Q: How does a small helical binder grip a helical surface where exposed aromatic and aliphatic side chains lie among acids and bases? The target is a bAvd-like domain-containing protein from Pseudomonadota.

Target sequence: MAITSELPIYKVAYDLLDAITDLARNMPRDFKQSIGGKLRDECVEIVTLIFRANCAREKTPHLDALIERLQVAELLLRLSRDKVLISTGQYAKAIALTDKVGKQAGGWRKYAMSPASSGSRP

Starting minibinder: QSLIEKRFDEFKEAVESGRISTYKEAKKVFEEQEEEFKKKGSKEFFLFRFLFKAILKQFEFFD

In silico complex, binder last:
């Protein structure tokens, strides 16, 4: 039970939000309010969906939404790099974090769909 | 609905609606609930700090 409330995915998602905040802060003002703001909003929603999946008995809908939000964040990160709004290093760091969240969410989703999990977590 | 889930939903909605519009206001709401969640235990307190600080990050863009 202790590992459920301290899932590694929370830390990775917060690291992603932190990285997004840093790279968006340095964007030119017009892009900070558009692409930067959308990136920040997507990452806050990612954290929210992790929490909702943790609380819910039916986890799959929240994990599906989480995975979709990651795809949007990845698109916005690619656009930011393509527009030269962030460095290659900033892009690489943020993409690596989205990949880590995605892999953990996918594994969690697979576990949540198995018969063994239906009665093991409240 | 757990206490932390209810409080997080209320906090998030207040920020999204503009009822809480500054970092100072948001941080005050966080601080007002801190002692309550400490009393709930270390796991609840960890989740409280983690979730609420994620919302507080929204204000770092706009100071």
């Amino acid at each position: 039970m202790a590992i459920t409330s301290e899932l590694p995915i929370y830390k990775v998602a917060y690291d992603l939000l932190d990285a997004i905040t840093d790279l968006a802060r340095n964007m030119p003002r017009d892009f900070k309010q558009s692409i930067g703001g959308k990136l920040r909003d997507e990452c806050v929603e990612i954290v929210t969906l992790i929490f909702r999946a943790n609380c819910a008995r039916e986890k799959t809908p929240h994990l599906d939404a989480l995975i979709e939000r990651l795809q949007v964040a990845e698109l916005l990160l690619r656009l930011s790099r393509d527009k030269v709004l962030i460095s290659t290093g900033q892009y690489a760091k943020a993409i690596a974090l989205t990949d880590k969240v995605g892999k953990q969410a996918g594994g969690w989703r697979k576990y949540a769909m198995s018969p063994a999990s239906s009665g093991s977590r409240p | 609905q757990s206490l932390i889930e209810k409080r997080f939903d209320e906090f998030k909605e207040a920020v999204e609606s503009g009822r809480i519009s500054t970092y100072k206001e948001a941080k005050k709401v966080f601080e007002e609930q801190e002692e309550e969640f400490k009393k709930k235990g270390s796991k609840e307190f960890f989740l409280f700090r983690f979730l609420f600080k994620a919302i507080l990050k929204q204000f770092e863009f706009f100071d």

A: It has to cover the greasy patches while accommodating the charges. Binder helix 1 lies against target T48, F51 and R52, and helix 3 runs from target Y10 toward R25 and R40. Every structure and binding outcome here is a prediction, with no affinity measurement behind it.

Q: Does binder I55→E favour binding or disfavour it?

A: It is predicted to disfavour it. I55, in helix 3, only grazes target V44, and the glutamate mutant has no reliable pose. So marginal a contact explains little, though a charge beside valine may be costly. The starting design remains the current lead.

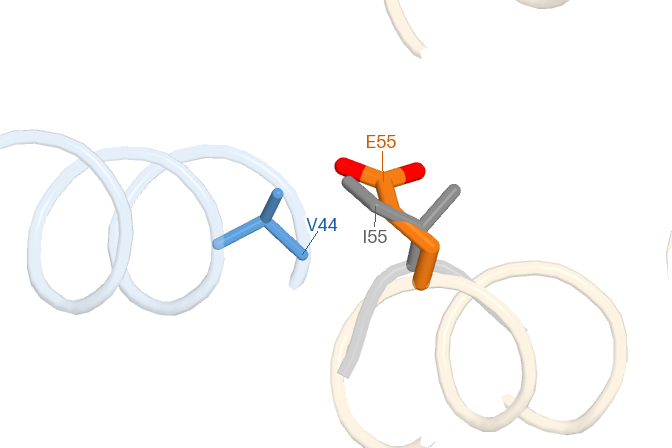
I55→E near target V44, laid onto the earlier pose, with the old side chain gray, the new one orange and target residues blue. Dashes in these pictures mark polar contacts in a single prediction; the text counts only contacts that most of the models share.

Q: Is the E5→D mutant worth pursuing?

A: No, predicted binding is far worse. Binder E5, in helix 1, rests against target F51 and C55, and with aspartate no dependable complex emerges. The charge is the same, so the shorter reach or aspartate's poorer fit to helices may be responsible.

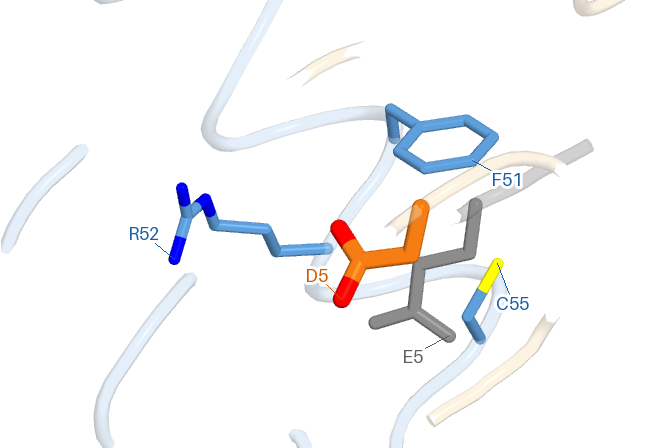
E5→D with target F51, R52 and C55.

Q: What consequence does E5→P have?

A: Modelled binding becomes much weaker, with no settled pose. Proline probably cannot reproduce glutamate's contact with target F51 and C55, and its missing backbone NH may disturb helix 1.

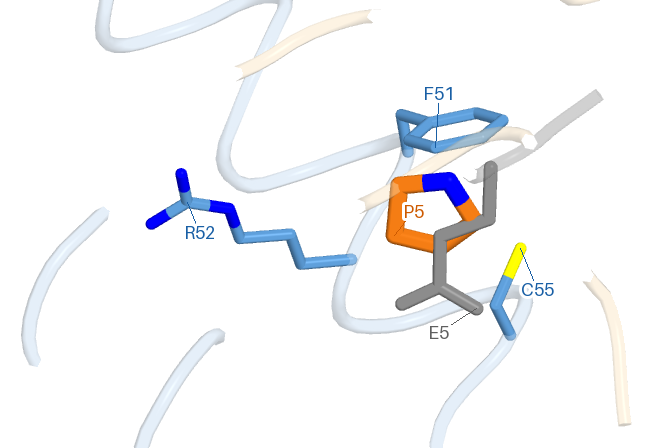
E5→P with target F51, R52 and C55.

Q: Briefly: I4→F, E5→K and F61→Y together, and binding?

A: They impair it severely in the prediction, leaving the pose uncertain. In the current lead, binder I4 and E5 touch target F51, while F61, in helix 3, lies against T21, A24, G36, G37 and R40. Added bulk, a reversed charge or the new hydroxyl could each be at fault.

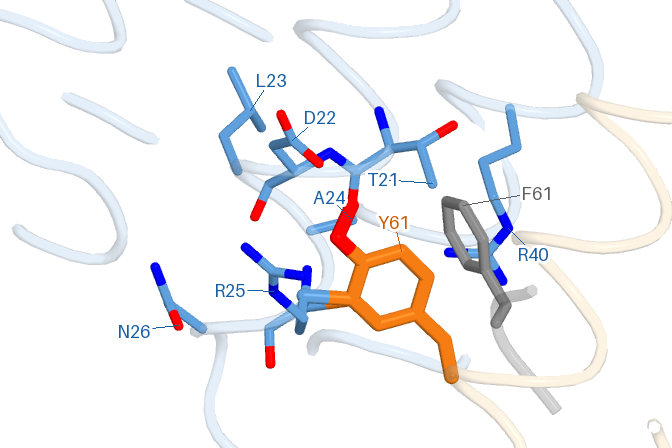
F61→Y with target residues including T21, A24, R25 and R40.

Q: Do F8→Y, F50→W and Q58→Y together favour binding or disfavour it?

A: They favour predicted binding, and this becomes the current lead. In helix 1, Y8 keeps phenylalanine's packing on target T48 and F51 and adds a hydrogen bond to T48. In helix 3, W50 retains target Y10 and Y14, extends to V47 and I50, and hydrogen-bonds to Y10's backbone. Y58 covers target R40 and V44 as glutamine did, without its backbone hydrogen bond to R40.

Elsewhere, binder F46 meets target S5, and binder E60 loses its salt bridge to R25. Rings that both pack and hydrogen-bond plausibly suit this mixed surface, but this mutant cannot divide the credit.

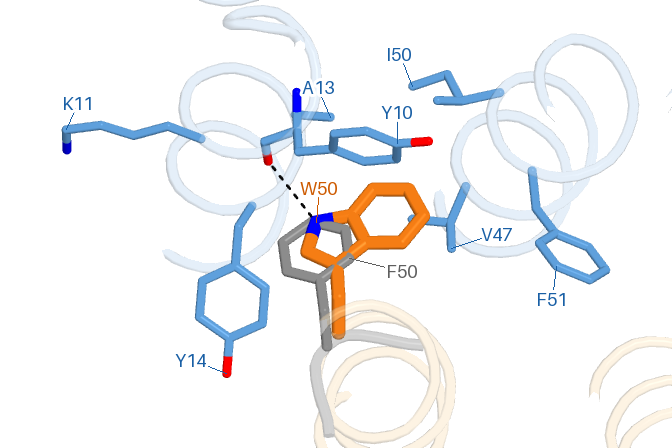
F50→W with target residues including Y10, Y14, V47 and I50.

Q: Is F61→I worth pursuing?

A: Yes, it is expected to bind better and is carried forward. Isoleucine keeps target A24, K32 and R40, trading G36 for T21. Binder Y58 gains a backbone hydrogen bond to R40, and E60 gains a salt bridge and backbone hydrogen bond to R25, although F62 leaves R40. The smaller side chain may let this end of helix 3 settle more snugly.

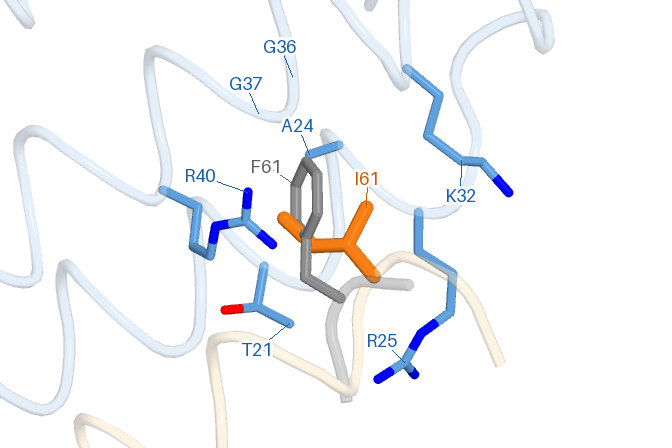
F61→I with target residues including T21, A24, K32 and R40.

Q: What consequence do E5→Q, K53→P and Y58→D have together?

A: Computed binding becomes far weaker, and no trustworthy pose remains. In the current lead, binder E5 contacts target F51 and C55, K53 contacts Y14, and Y58 contacts R40. Proline within helix 3 and the loss of a ring are both suspects, but no mutation is isolated.

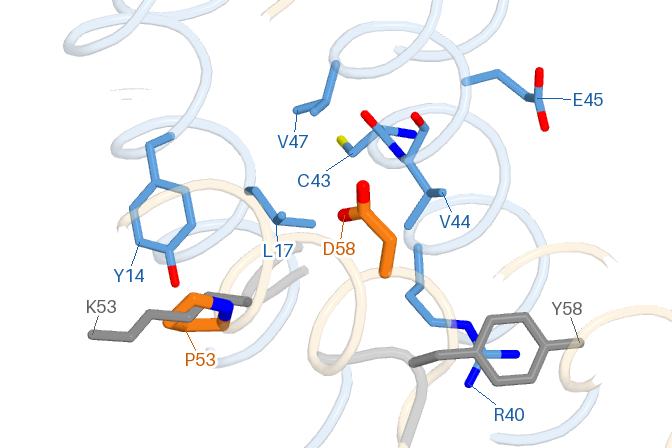
Y58→D and K53→P laid onto the earlier pose, with target residues including Y14, R40 and V44.

Q: Briefly: Y8→N and binding?

A: It greatly impairs predicted binding. Binder Y8 packs against target T48 and F51 and hydrogen-bonds to T48, while the mutant cannot be placed reliably. Asparagine can hydrogen-bond too, but presumably lacks the ring's reach and surface.

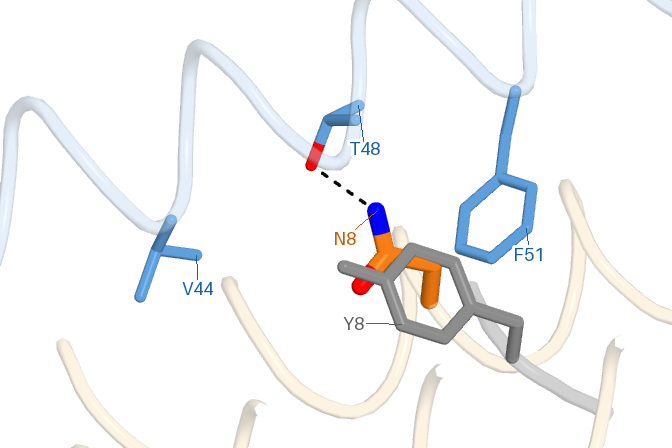
Y8→N with target V44, T48 and F51.

Q: Do Y8→E, L51→S and D63→E together favour binding or disfavour it?

A: They strongly disfavour it in the model, with no clear binding arrangement. Binder Y8 and L51 both contact target F51, whereas the terminal D63 only brushes R25. Stripping nonpolar cover from F51 is a likely cause, though the individual effects are unknown.

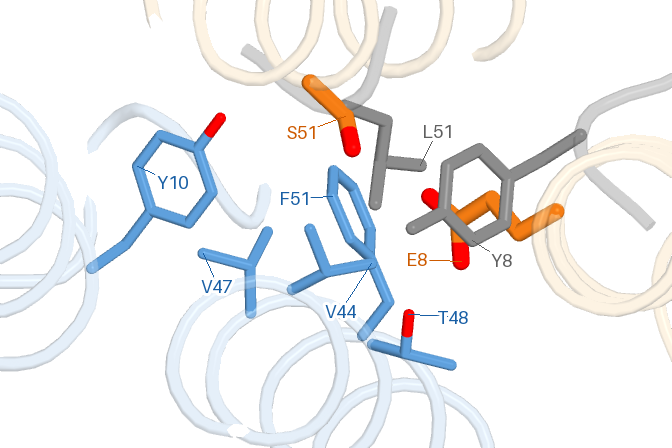
Y8→E and L51→S with target residues including V47, T48 and F51.

Q: Is K57→R worth pursuing?

A: No, it is predicted to bind far worse. Binder K57, in helix 3, lies along target Y14, L17 and T21 and forms a salt bridge with D18. Arginine keeps T21 and D18 and adds a salt bridge to D22, but leaves Y14 and L17.

Binder Y58 also loses its backbone hydrogen bond to target R40, while F62 regains R40 and E16 moves away from the like-charged E45. The extra ion pair apparently cannot repay the lost packing and hydrogen bond.

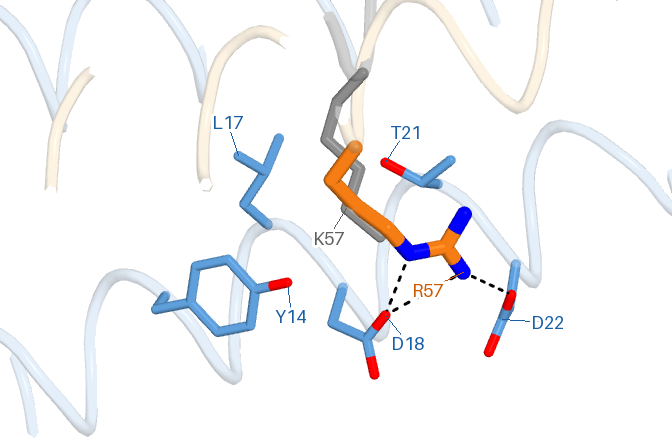
K57→R with target Y14, L17, D18, T21 and D22.

Q: What consequence does Y58→Q have?

A: Expected binding becomes much weaker, and the pose is unresolved. Binder Y58 packs against target R40, with a backbone hydrogen bond to it. Glutamine managed both in the starting design, so contacts alone do not explain this, but the reversal suggests that the ring matters in the current lead.

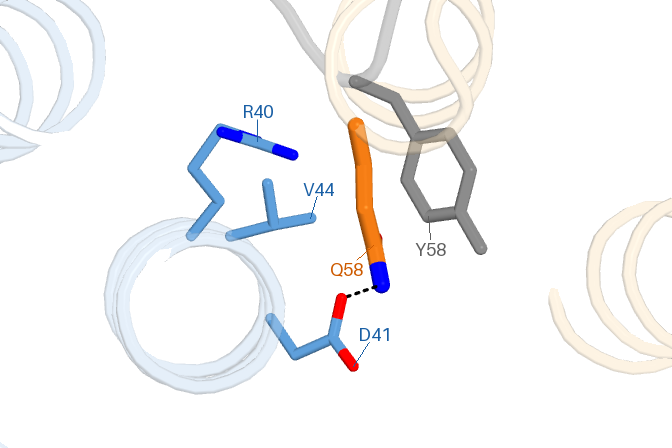
Y58→Q with target R40, D41 and V44.

Q: Briefly: K57→N and binding?

A: It sharply impairs modelled binding, with no convincing pose. Asparagine has neither lysine's charge for target D18 nor its long chain for Y14 and L17. Taken with arginine, this suggests that the site needs both shape and charge.

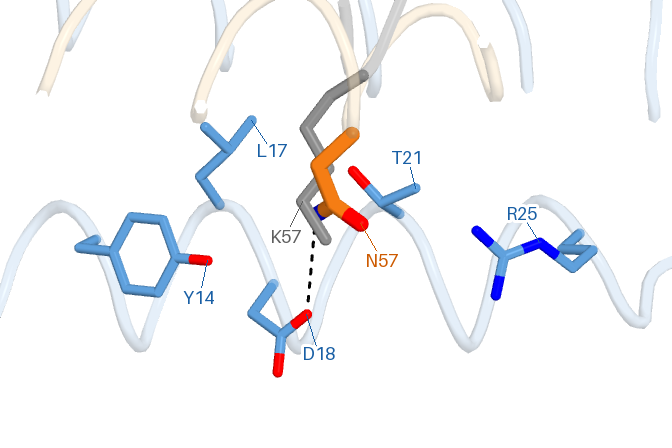
K57→N with target residues including Y14, L17, D18 and T21.

Q: Does K12→S favour binding or disfavour it?

A: It heavily disfavours predicted binding. Binder K12, in helix 1, forms a salt bridge with target E45 and leans on T48; serine holds no lasting contact, probably being too short and uncharged. Binder E60 also loses its backbone hydrogen bond to R25. F62 regains target R40 and E16 moves away from E45, evidently without compensating.

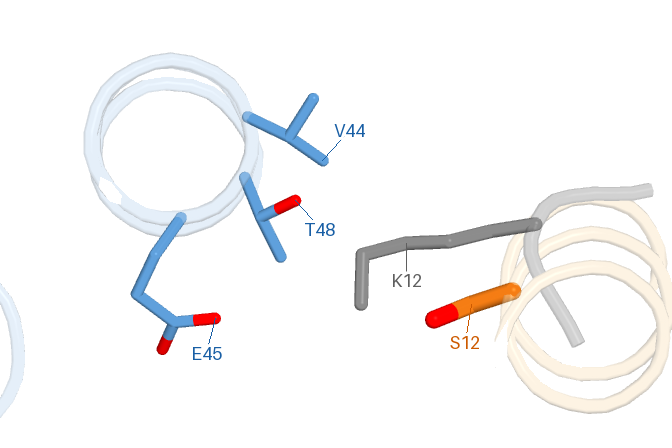
K12→S with target V44, E45 and T48.

Q: Is I4→L worth pursuing?

A: Yes, computed binding is better, making this the current lead. Both residues pack against target F51 from helix 1, so the contacts do not explain the gain. Leucine may fit the ring better or stabilise the helix.

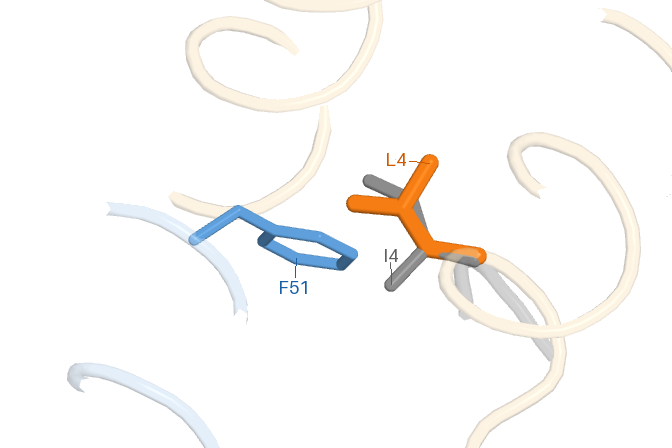
I4→L with target F51.

Q: What consequence does Y58→E have?

A: Predicted binding becomes far weaker, without a credible pose. In the current lead, Y58 covers target R40 and V44 and hydrogen-bonds to D41, alongside its backbone hydrogen bond to R40. Glutamate might pair with R40, but it removes the ring and could repel D41.

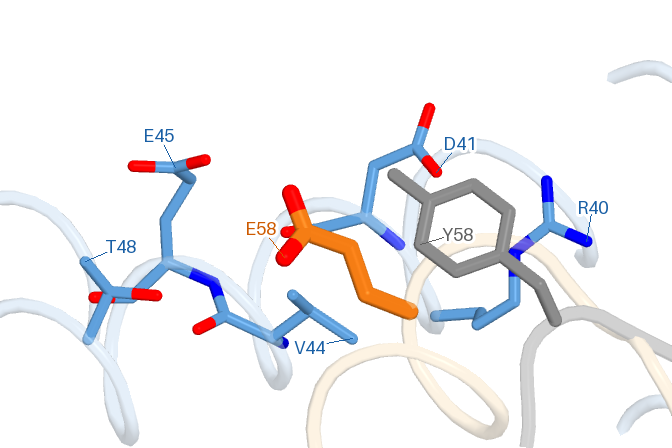
Y58→E laid onto the earlier pose, with target residues including R40, D41 and V44.

Q: Briefly: L4→S and binding?

A: It badly impairs expected binding, and the placement becomes uncertain. Binder L4 sits against target F51, and small, polar serine probably offers that ring too little nonpolar surface.

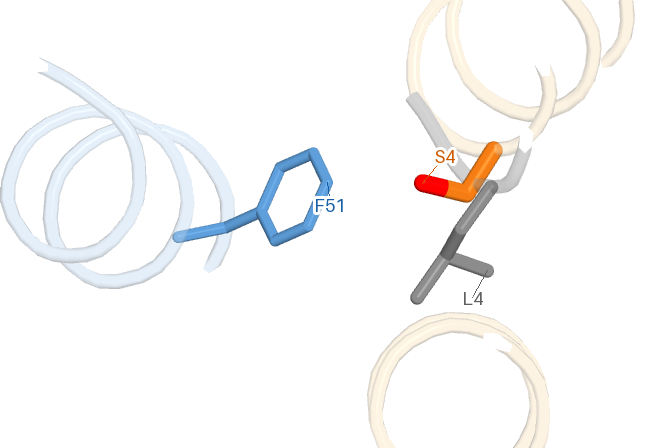
L4→S with target F51.

Q: With L4 in place, does Y58→Q favour binding or disfavour it?

A: It again strongly disfavours predicted binding and gives no reliable pose. Glutamine carries no charge, so repulsion cannot account for every loss here. Tyrosine's packing on target R40 and V44, with its hydrogen bond to D41, seems hard to replace.

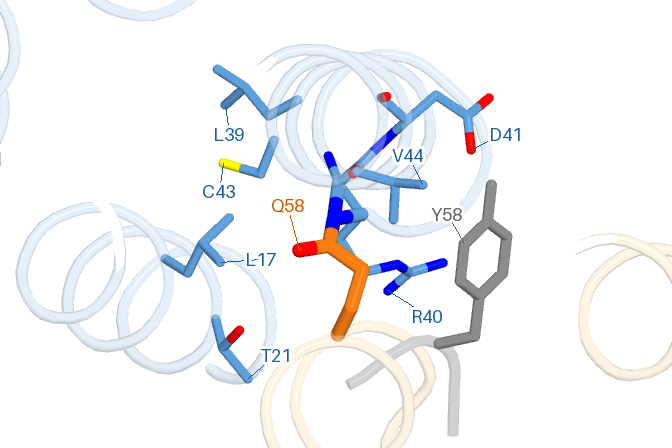
Y58→Q with target residues including R40, D41 and V44.

Q: Which design comes out best overall?

A: The one carrying I4→L, F8→Y, F50→W, Q58→Y and F61→I. It is predicted to bind far better than the start, with a confidently modelled interface.

Final minibinder: QSLLEKRYDEFKEAVESGRISTYKEAKKVFEEQEEEFKKKGSKEFFLFRWLFKAILKYFEIFD

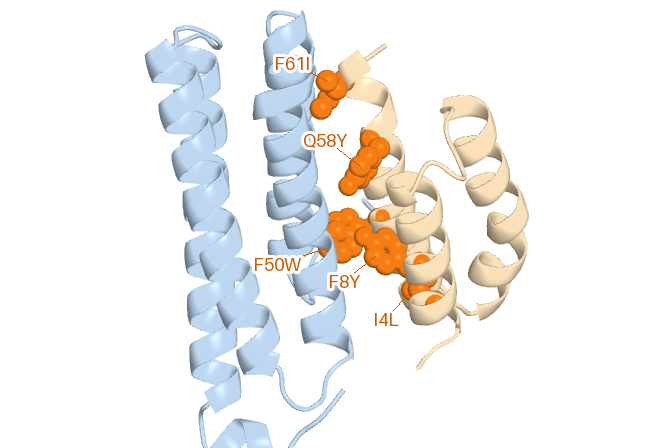
The final complex, with the target pale blue, the binder pale orange and side chains that differ from the start as orange spheres.

Q: What does this target want from a binder?

A: The predictions favour nonpolar cover for target F51, from binder L4, Y8 and L51, with glutamate kept at position 5. They favour rings that also hydrogen-bond: binder Y8 at target T48, W50 at Y10, and Y58 at R40, V44 and D41, although W50 is never tested alone. Isoleucine is preferred to phenylalanine at binder position 61, beside target T21 and A24. Binder lysines 12 and 57 combine packing with salt bridges to target E45 and D18.

The predictions argue against short polar residues at binder positions 4, 8, 12 and 57, aspartate or proline at 5, glutamate at 55, and glutamate or glutamine at 58. Even arginine at 57 fares poorly, so an added salt bridge is best not bought at the cost of packing.